A minibinder against a tripartite tricarboxylate transporter family receptor

A proline stands out on the surface of this tripartite tricarboxylate transporter family receptor. It lies at the end of a strand, where both helices of a 65-residue minibinder meet it. All structures and effects on binding described here are a model's predictions, not measurements.

Target sequence: MFKQTALALALLMPLAATAAYPDKPVKIIVSNPPGGPVDVMLRVLASKLGAAWGQPVVVENKPGASGIISTGALVKSAPDGYTLGMVVASSVTIVPFAVDSLPFDPQKDLQPISLVARTPFIFIVPKDSPLKTWEDFVRESQSRNLSVGSFSIGTAFHLVWEQTARRAGIKALYVPSSSSGKTQNDLIGGQLDVGLDAPSSSKGLIDSGRLRALAITSPERFGGLPGTPTLEESGLKGYAPQPWIGLMAPAGTPRDRVALIQKSVSDILKEPAMKAQMETLGMIPIGSSPEELAATIEADRADMGPLIKELGIKLQ

Starting binder: MEDFSDFSFEELQELLKELEKKHDKFQKEYKNNGEDPEEAQKRFKPVQRKFAQLLQFLGLFDDFF

In silico complex, binder last:
């Protein structure tokens, strides 16, 4: 009688010693400023994670130095699953090749969790442009002094342009700008022939008939712009250059905690309401495995490194 | 690299405006002169690099996302 009672107590004690994860607030560092599309998406995701975990999930914006400041803060954080980072692709696939000194190694110092979203771009023209189709753009570039405008050199916008121009045989001058608004105004005012922009930024002007979208860089048409063909539909077989937004942790974060975070994120991204919210922000929800994000980073760096060197891009 | 730390915030904003005017001037010359895009891009690259470095210094490089 006494021996059976002692064995039952011994079996219960190990279960009582385990602590649940997360058992305190989780922080997500992000390089983007408050109020932008990444910040808006992340705050919705953080709220839903908090509901799922019964713990606050707090967003901390650390903008600056093309993501070096935020990524540096993430790398130095405890690898315990309580500090995470939302990373835009350029911070780990472009910037490392465009600066002389990086205070961390993204490949060694970070643990991928999930590719959260793809962020396709659109090629836009004024509504009254003689360029009615992507094919018009390719053809006219051979005989006219066309210009293409988007954000600064060394951004994902610029490098997607450079890749696309090479793939399509397009000849045009690249004209960087500090904002989508300046690009849009220069298009409408006739100073710029073609723009490269995010769907969420130009959708209103497309819907109102001020701009026309020639193509989108996603592998399939975007639900918010169903009339816009893909680059593949436009003859660029197997070509869908899409930047991404990914969730990461410091290297050495426990695998069981990475797996829990990834599953929670993936489940939220399957919700119809979450998909609809992300579509209004110009984002395609993914919710990949850690291994799929790691493979995406590796492939993108293999493409971007040689291109950045060829172009002589230096941000420092 | 340009040492932007010697500039006030107002001076940096003026420099940003000046670089945007240089972009507009280069684009007009390109259109008017019938210049080959690759050659024009080579002439333009130093201005584009300075523009990118200034935006990075000001913390504006990634502001779209």
């Amino acid at each position: 009688m006494f021996k059976q009672t002692a064995l039952a107590l011994a079996l219960l004690m190990p279960l009582a010693a385990t602590a649940a994860y997360p058992d305190k607030p989780v922080k997500i560092i992000v390089s983007n400023p408050p109020g932008g599309p990444v910040d808006v998406m992340l705050r919705v995701l953080a709220s839903k994670l908090g509901a799922a975990w019964g713990q606050p999930v707090v967003v901390e914006n650390k903008p600056g130095a093309s993501g070096i400041i935020s990524t540096g803060a993430l790398v130095k954080s405890a690898p315990d699953g309580y500090t995470l980072g939302m990373v835009v692709a350029s911070s780990v696939t472009i910037v490392p090749f465009a600066v002389d000194s990086l205070p961390f190694d993204p490949q060694k110092d970070l643990q991928p969790i999930s590719l959260v979203a793809r962020t396709p771009f659109i090629f836009i023209v004024p509504k009254d442009s003689p360029l009615k189709t992507w094919e018009d753009f390719v053809r006219e570039s051979q005989s006219r002094n066309l210009s293409v405008g988007s954000f600064s050199i060394g951004t994902a916008f610029h490098l997607v342009w450079e890749q696309t121009a090479r793939r399509a045989g397009i000849k045009a001058l690249y004209v960087p700008s500090s904002s989508s608004g300046k690009t849009q105004n220069d298009l409408i005012g006739g100073q710029l022939d073609v723009g490269l922009d995010a769907p969420s930024s130009s959708k209103g002007l497309i819907d109102s008939g001020r701009l026309r979208a020639l193509a989108i860089t996603s592998p399939e048409r975007f639900g918010g712009l169903p009339g816009t063909p893909t680059l593949e539909e436009s003859g660029l077989k197997g070509y869908a250059p899409q930047p991404w937004i990914g969730l990461m942790a410091p290297a050495g974060t426990p695998r069981d905690r990475v797996a829990l975070i990834q599953k929670s994120v993936s489940d939220i991204l399957k919700e119809p309401a979450m998909k609809a919210q992300m579509e209004t922000l110009g984002m395609i929800p993914i919710g990949s495995s850690p291994e799929e994000l790691a493979a995406t980073i590796e492939a993108d760096r293999a493409d971007m490194g040689p291109l950045i060197k060829e172009l002589g891009i230096k941000l420092q | 690299m340009e040492d932007f730390s010697d500039f006030s915030f107002e001076e940096l904003q003026e420099l940003l405006k000046e670089l945007e005017k240089k972009h507009d001037k280069f684009q007009k010359e390109y259109k008017n002169n019938g210049e080959d895009p690759e050659e024009a891009q080579k002439r333009f690259k130093p201005v584009q690099r300075k523009f990118a470095q200034l935006l990075q210094f000001l913390g504006l490089f990634d502001d779209f996302f």

The proline is target Pro176, and binder His23, Phe44, Gln48 and Phe51 gather around it. The binder's aromatic tail reaches a separate patch that includes target Phe151 and Phe157. Each trial alters the best design so far, initially the starting binder.

The combination of p.Tyr30Met, p.Glu35Ile and p.Gln41Tyr is expected to weaken binding greatly. Originally, Tyr30 in the first helix lies against target Asn145, Leu146 and Leu173, Glu35 in the connecting loop makes a backbone hydrogen bond to Asn145, and Gln41 in the second helix bonds to the Tyr174 backbone. The variant cannot be placed reliably on the target, so no single substitution can be blamed.

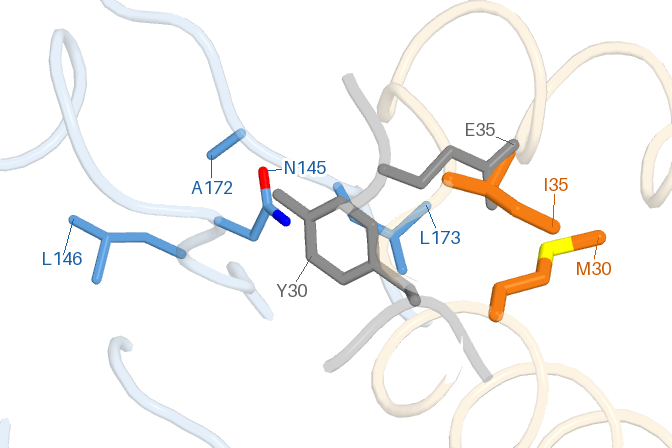
p.Tyr30Met and p.Glu35Ile beside target Asn145, Leu146 and Leu173, with old side chains gray, new ones orange and target residues blue. In every panel, a dashed line is a polar contact in that particular model; the text follows the consensus of the predictions, so the two can differ.

Following p.Gln41Leu, p.Arg49Tyr and p.Gln53Ser, all in the second helix, the binder is predicted to hold less tightly. Leucine cannot make the hydrogen bond to target Tyr174, and serine gives up contact with Leu315 and Gln316. Tyr49 leaves target Lys314 for Ile153 and the backbone of Leu311 and Gly312. The losses may outweigh that gain, but the effects cannot be separated.

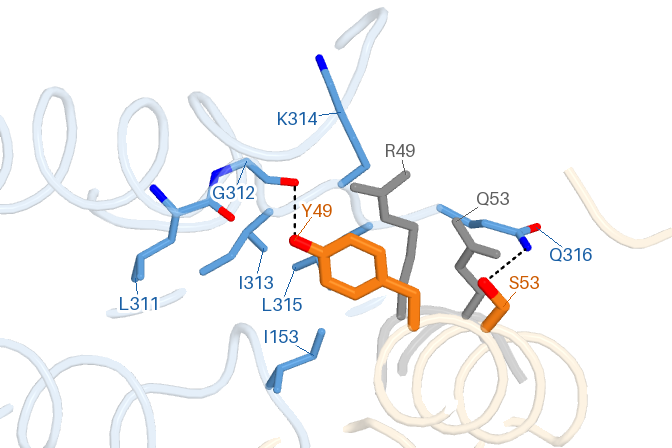
p.Arg49Tyr and p.Gln53Ser near target Ile153 and the stretch from Leu311 to Gln316.

Where p.Tyr30Phe is made alone, computed affinity is preserved. The ring still rests on target Asn145, Leu146 and Leu173, although the position's hydrogen bonds disappear. The hydroxyl therefore seems dispensable, and tyrosine stays.

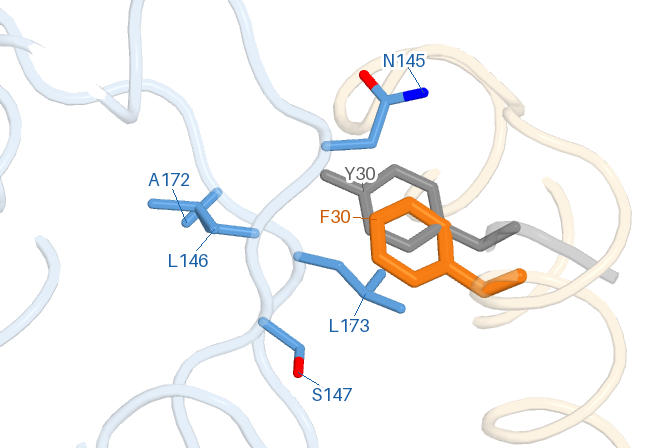
p.Tyr30Phe with target Asn145, Leu146, Ser147 and Leu173.

The effect of p.Lys31His, in the first helix, is to keep predicted affinity about level. Lysine only grazes the target, whereas histidine hydrogen-bonds to Asn145, Ser147 and Asp193. Binder Gln53, Gln56 and Asp62 meanwhile lose packing, which may offset the new bonds. The substitution is not kept.

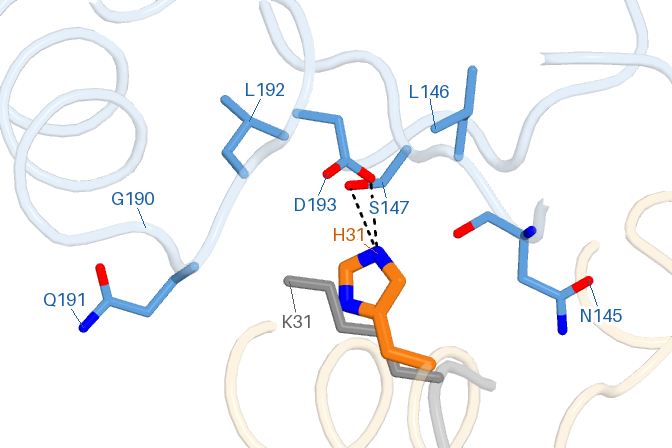
p.Lys31His with target Asn145, Ser147 and Asp193.

By the model's reckoning, the p.Asp63Leu variant is a far weaker binder. This tail aspartate scarcely reaches target Pro33, and leucine finds no lasting partner. The binder shifts, and its His23 loses a hydrogen bond to the target Pro176 backbone. The aspartate may help shape the tail, since its direct contact explains little.

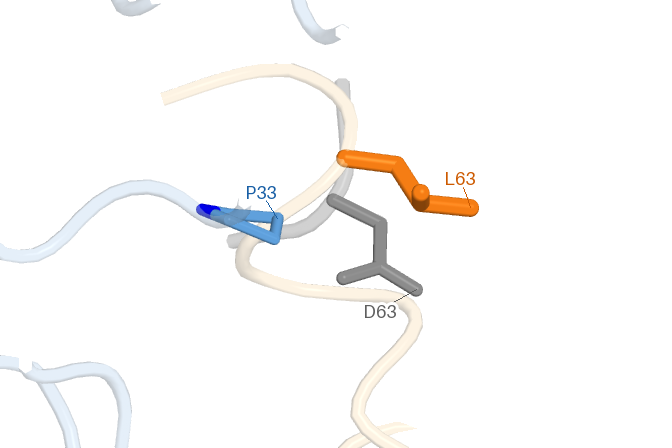
p.Asp63Leu near target Pro33.

The substitution p.His23Trp is expected to weaken binding. In the first helix, histidine both leans on target Pro176 and hydrogen-bonds to its backbone. Tryptophan keeps only the packing, and packing elsewhere thins, suggesting that the larger ring fits this spot less well.

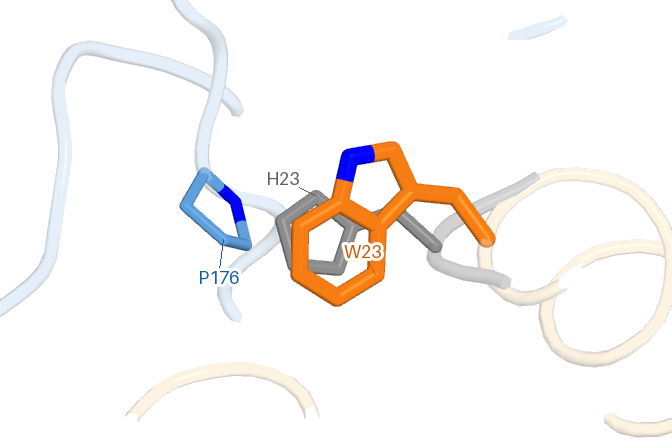
p.His23Trp against target Pro176.

Following p.Phe64Tyr, the binder is predicted to hold about as tightly as before. The tail ring keeps target Phe151, Phe157 and Ala198, adds Pro37 and Ser201, and gains a hydrogen bond to Ser200. A hydroxyl apparently fits, but burying it may cost as much in lost hydration as the bond returns. Phenylalanine is retained.

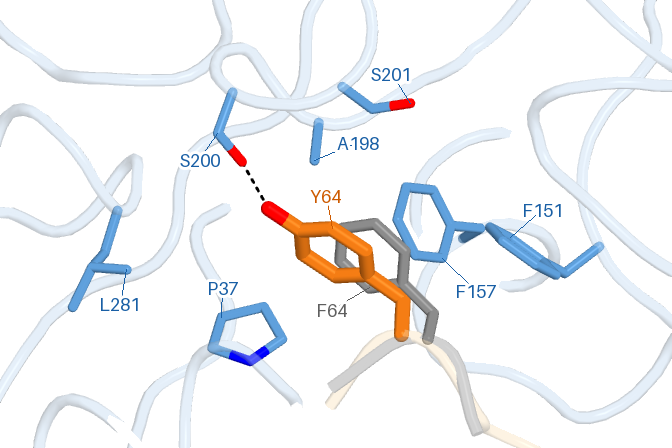
p.Phe64Tyr among target Pro37, Phe151, Phe157, Ala198, Ser200 and Ser201.

Where p.Ala52Glu is made, modelled affinity falls steeply. The second-helix alanine sits just short of target Ser152, Ile153 and Leu315. Glutamate makes only glancing contact, while binder Gln48, Gln53 and Gln56 lose packing. A longer, charged side chain probably disturbs the helix's seating on this largely nonpolar surface.

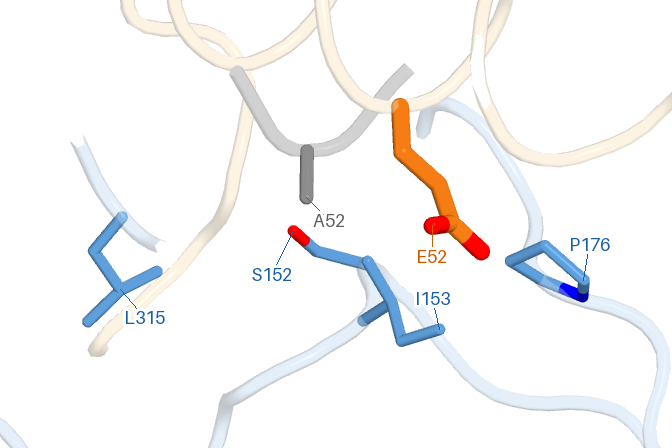
p.Ala52Glu near target Ser152, Ile153, Pro176 and Leu315.

The effect of p.Phe61Ala is to leave predicted affinity essentially unchanged. In the tail, phenylalanine covers target Ser66, Ser152, Gly154, Thr155 and Leu315, while alanine merely brushes the area. The ring seems to contribute less than its broad footprint suggests, though it remains in the design.

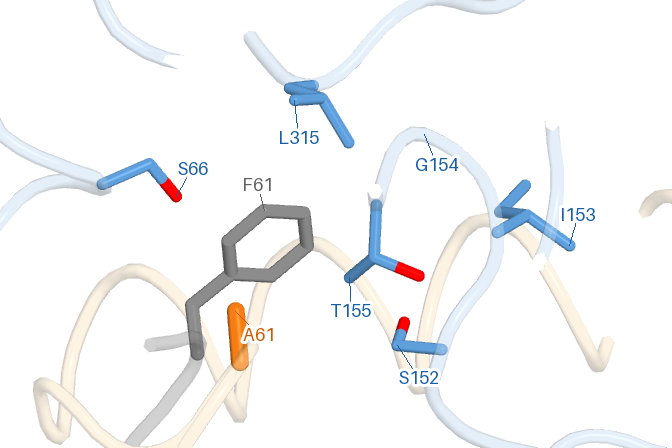
p.Phe61Ala with target Ser66, Ser152, Gly154, Thr155 and Leu315.

By the model's reckoning, the p.Leu60Gln variant is a stronger binder, and it becomes the best design so far. Neither side chain, at the start of the tail, has a persistent target partner. Binder Phe64 gains packing on target Pro37 and binder Asp62 loses it on Ser66, but this hardly explains the result. A polar residue may simply suit the position better.

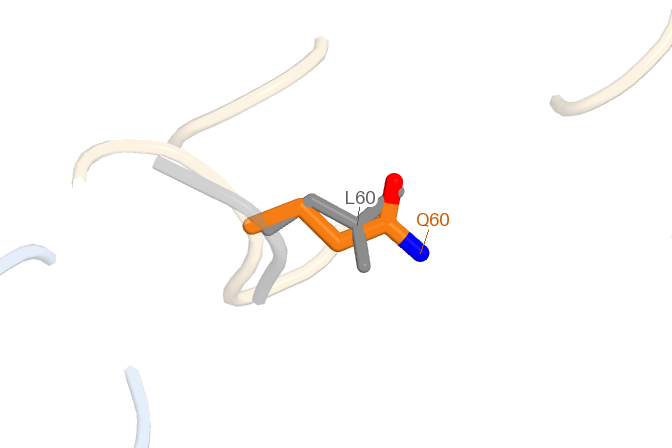
p.Leu60Gln, with no target residue near enough to be drawn.

The substitution p.Phe51Leu is expected to weaken binding. From the second helix, the ring spreads over target Ser152, Pro176, Ser177 and Ser178, whereas leucine keeps no stable contact. Binder His23 also loses its hold on Pro176, and Glu20 a hydrogen bond to Ser178. The flat ring plausibly supports this whole cluster.

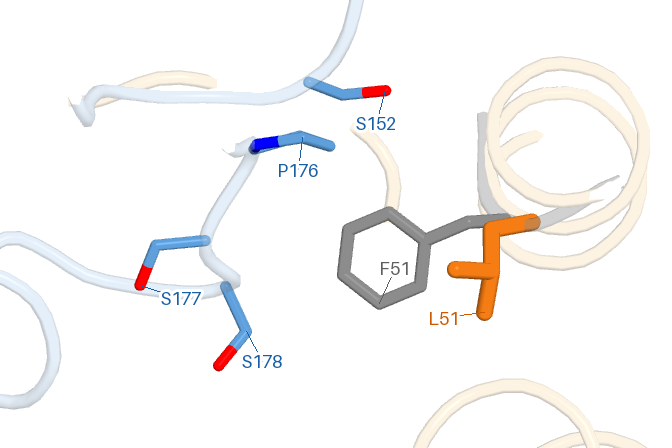
p.Phe51Leu with target Ser152, Pro176, Ser177 and Ser178.

Following p.Phe61Leu, the binder is predicted to hold about as tightly as the best design so far. Leucine retains only target Thr155 and Leu315 from the ring's footprint. As with alanine, a smaller nonpolar residue seems sufficient but offers no advantage, so it is not adopted.

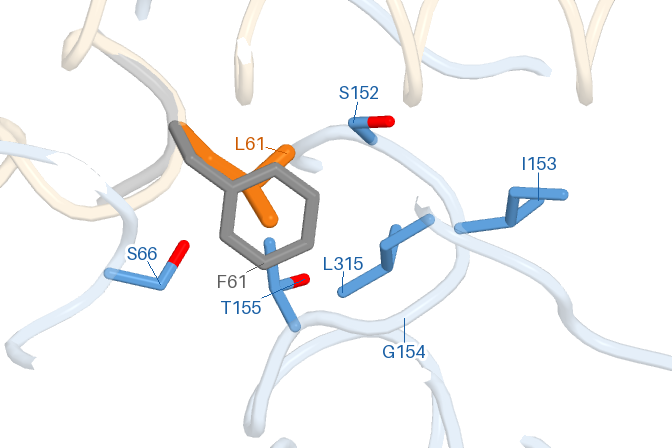
p.Phe61Leu with target Ser66, Ser152, Thr155 and Leu315.

Where p.Gln53Arg is made, computed affinity is roughly maintained. Glutamine packs against target Leu315 and bonds to the backbone of Lys314 and Gln316, while arginine only skims this terminal stretch. Those bonds are presumably worth little, perhaps because water competes for them. Glutamine stays.

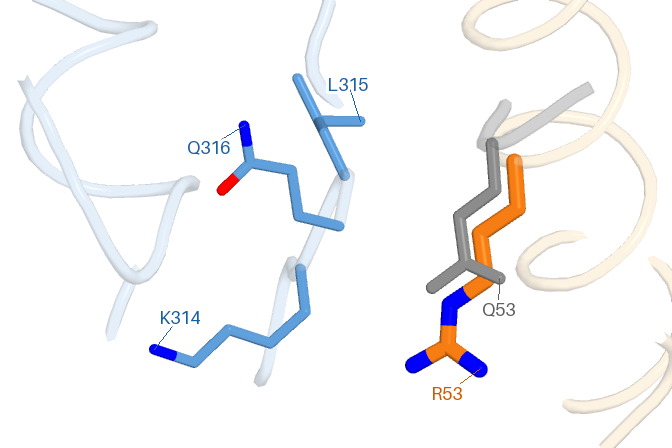
p.Gln53Arg beside target Lys314, Leu315 and Gln316.

The joint effect of p.Glu20Lys, p.Phe61Asp and p.Phe64Tyr is to lower predicted affinity sharply. Lys20, in the first helix, forfeits glutamate's hydrogen bonds to target Ser178 and brings positive charge to the region of Lys182. Asp61 bonds to target Ser66 but abandons the ring's other partners, and Tyr64 again bonds to Ser200. Since Tyr64 was tolerated alone, the charge changes are the likelier causes, though neither is isolated.

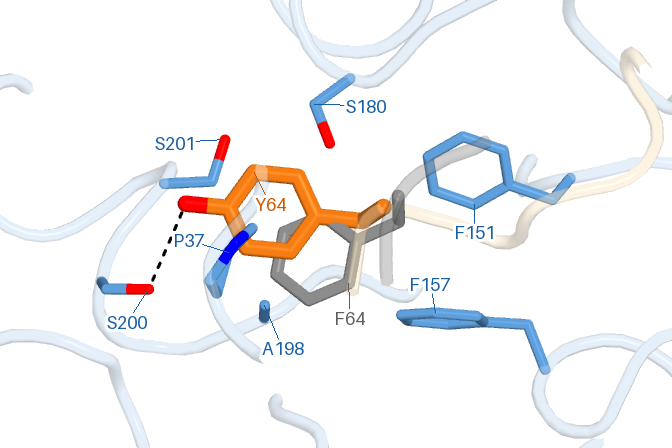
p.Phe64Tyr with target Pro37, Phe151, Ala198, Ser200 and Ser201.

By the model's reckoning, the variant with p.Gln27Asn, p.Arg49Leu and p.Gln56Phe is a stronger binder, and all three are kept. Asn27 preserves the first helix's contacts with target Ser147, Val175 and Gln191. Leu49 trades a hydrogen bond to the target Gly312 backbone for packing on Ile153. Phe56, late in the second helix, extends glutamine's contact with target Ala65 and Leu315 to Ser66, Val99 and Gln316. Added nonpolar packing is a plausible reason, but the credit belongs to the set.

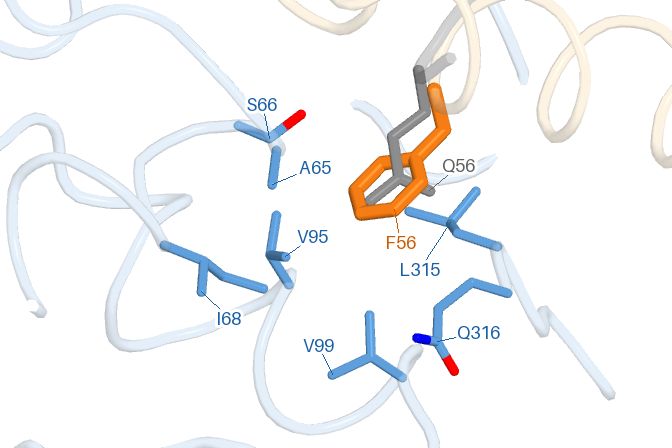
p.Gln56Phe among target Ala65, Ser66, Val99, Leu315 and Gln316.

This last variant is the best design overall, with a confidently modelled interface and stronger predicted binding than the starting binder. It carries p.Gln27Asn, p.Arg49Leu, p.Gln56Phe and p.Leu60Gln.

Final binder: MEDFSDFSFEELQELLKELEKKHDKFNKEYKNNGEDPEEAQKRFKPVQLKFAQLLFFLGQFDDFF

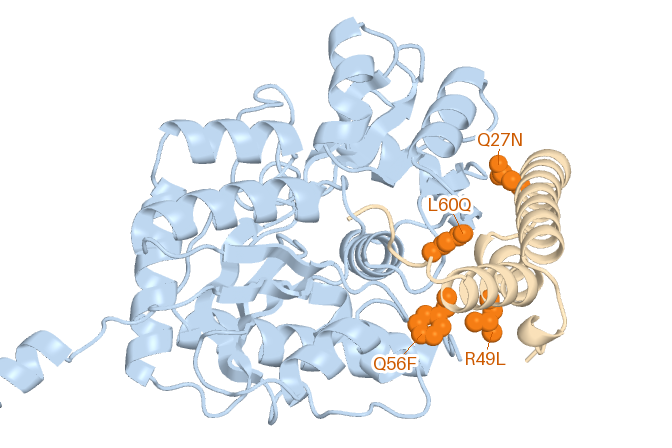
The final complex, with the target pale blue, the binder pale orange and side chains that differ from the start as orange spheres.

The predictions favor a binder that encloses target Pro176 with a compact hydrogen-bonding ring at binder position 23 and an aromatic ring at 51, with Glu20 bonding to target Ser178 nearby. Along the target's strands, they favor retaining an aromatic residue at binder position 30 and amides at 27 and 41, although the evidence for the amides comes only from combined substitutions. Leu49 and Phe56, introduced together with Asn27, suit the nonpolar surface around target Ile153, Val99 and Leu315.

In the binder's tail, the model prefers glutamine to leucine at 60, accepts smaller nonpolar residues at 61, and takes phenylalanine or tyrosine at 64. Phe65 rests on target Val38 and Phe121 but is untested. The changes to avoid are tryptophan at 23, leucine at 51 or 63, glutamate in place of the small Ala52, and Lys20 combined with Asp61. Extra hydrogen bonds, as at positions 31 and 64, bring no predicted gain by themselves.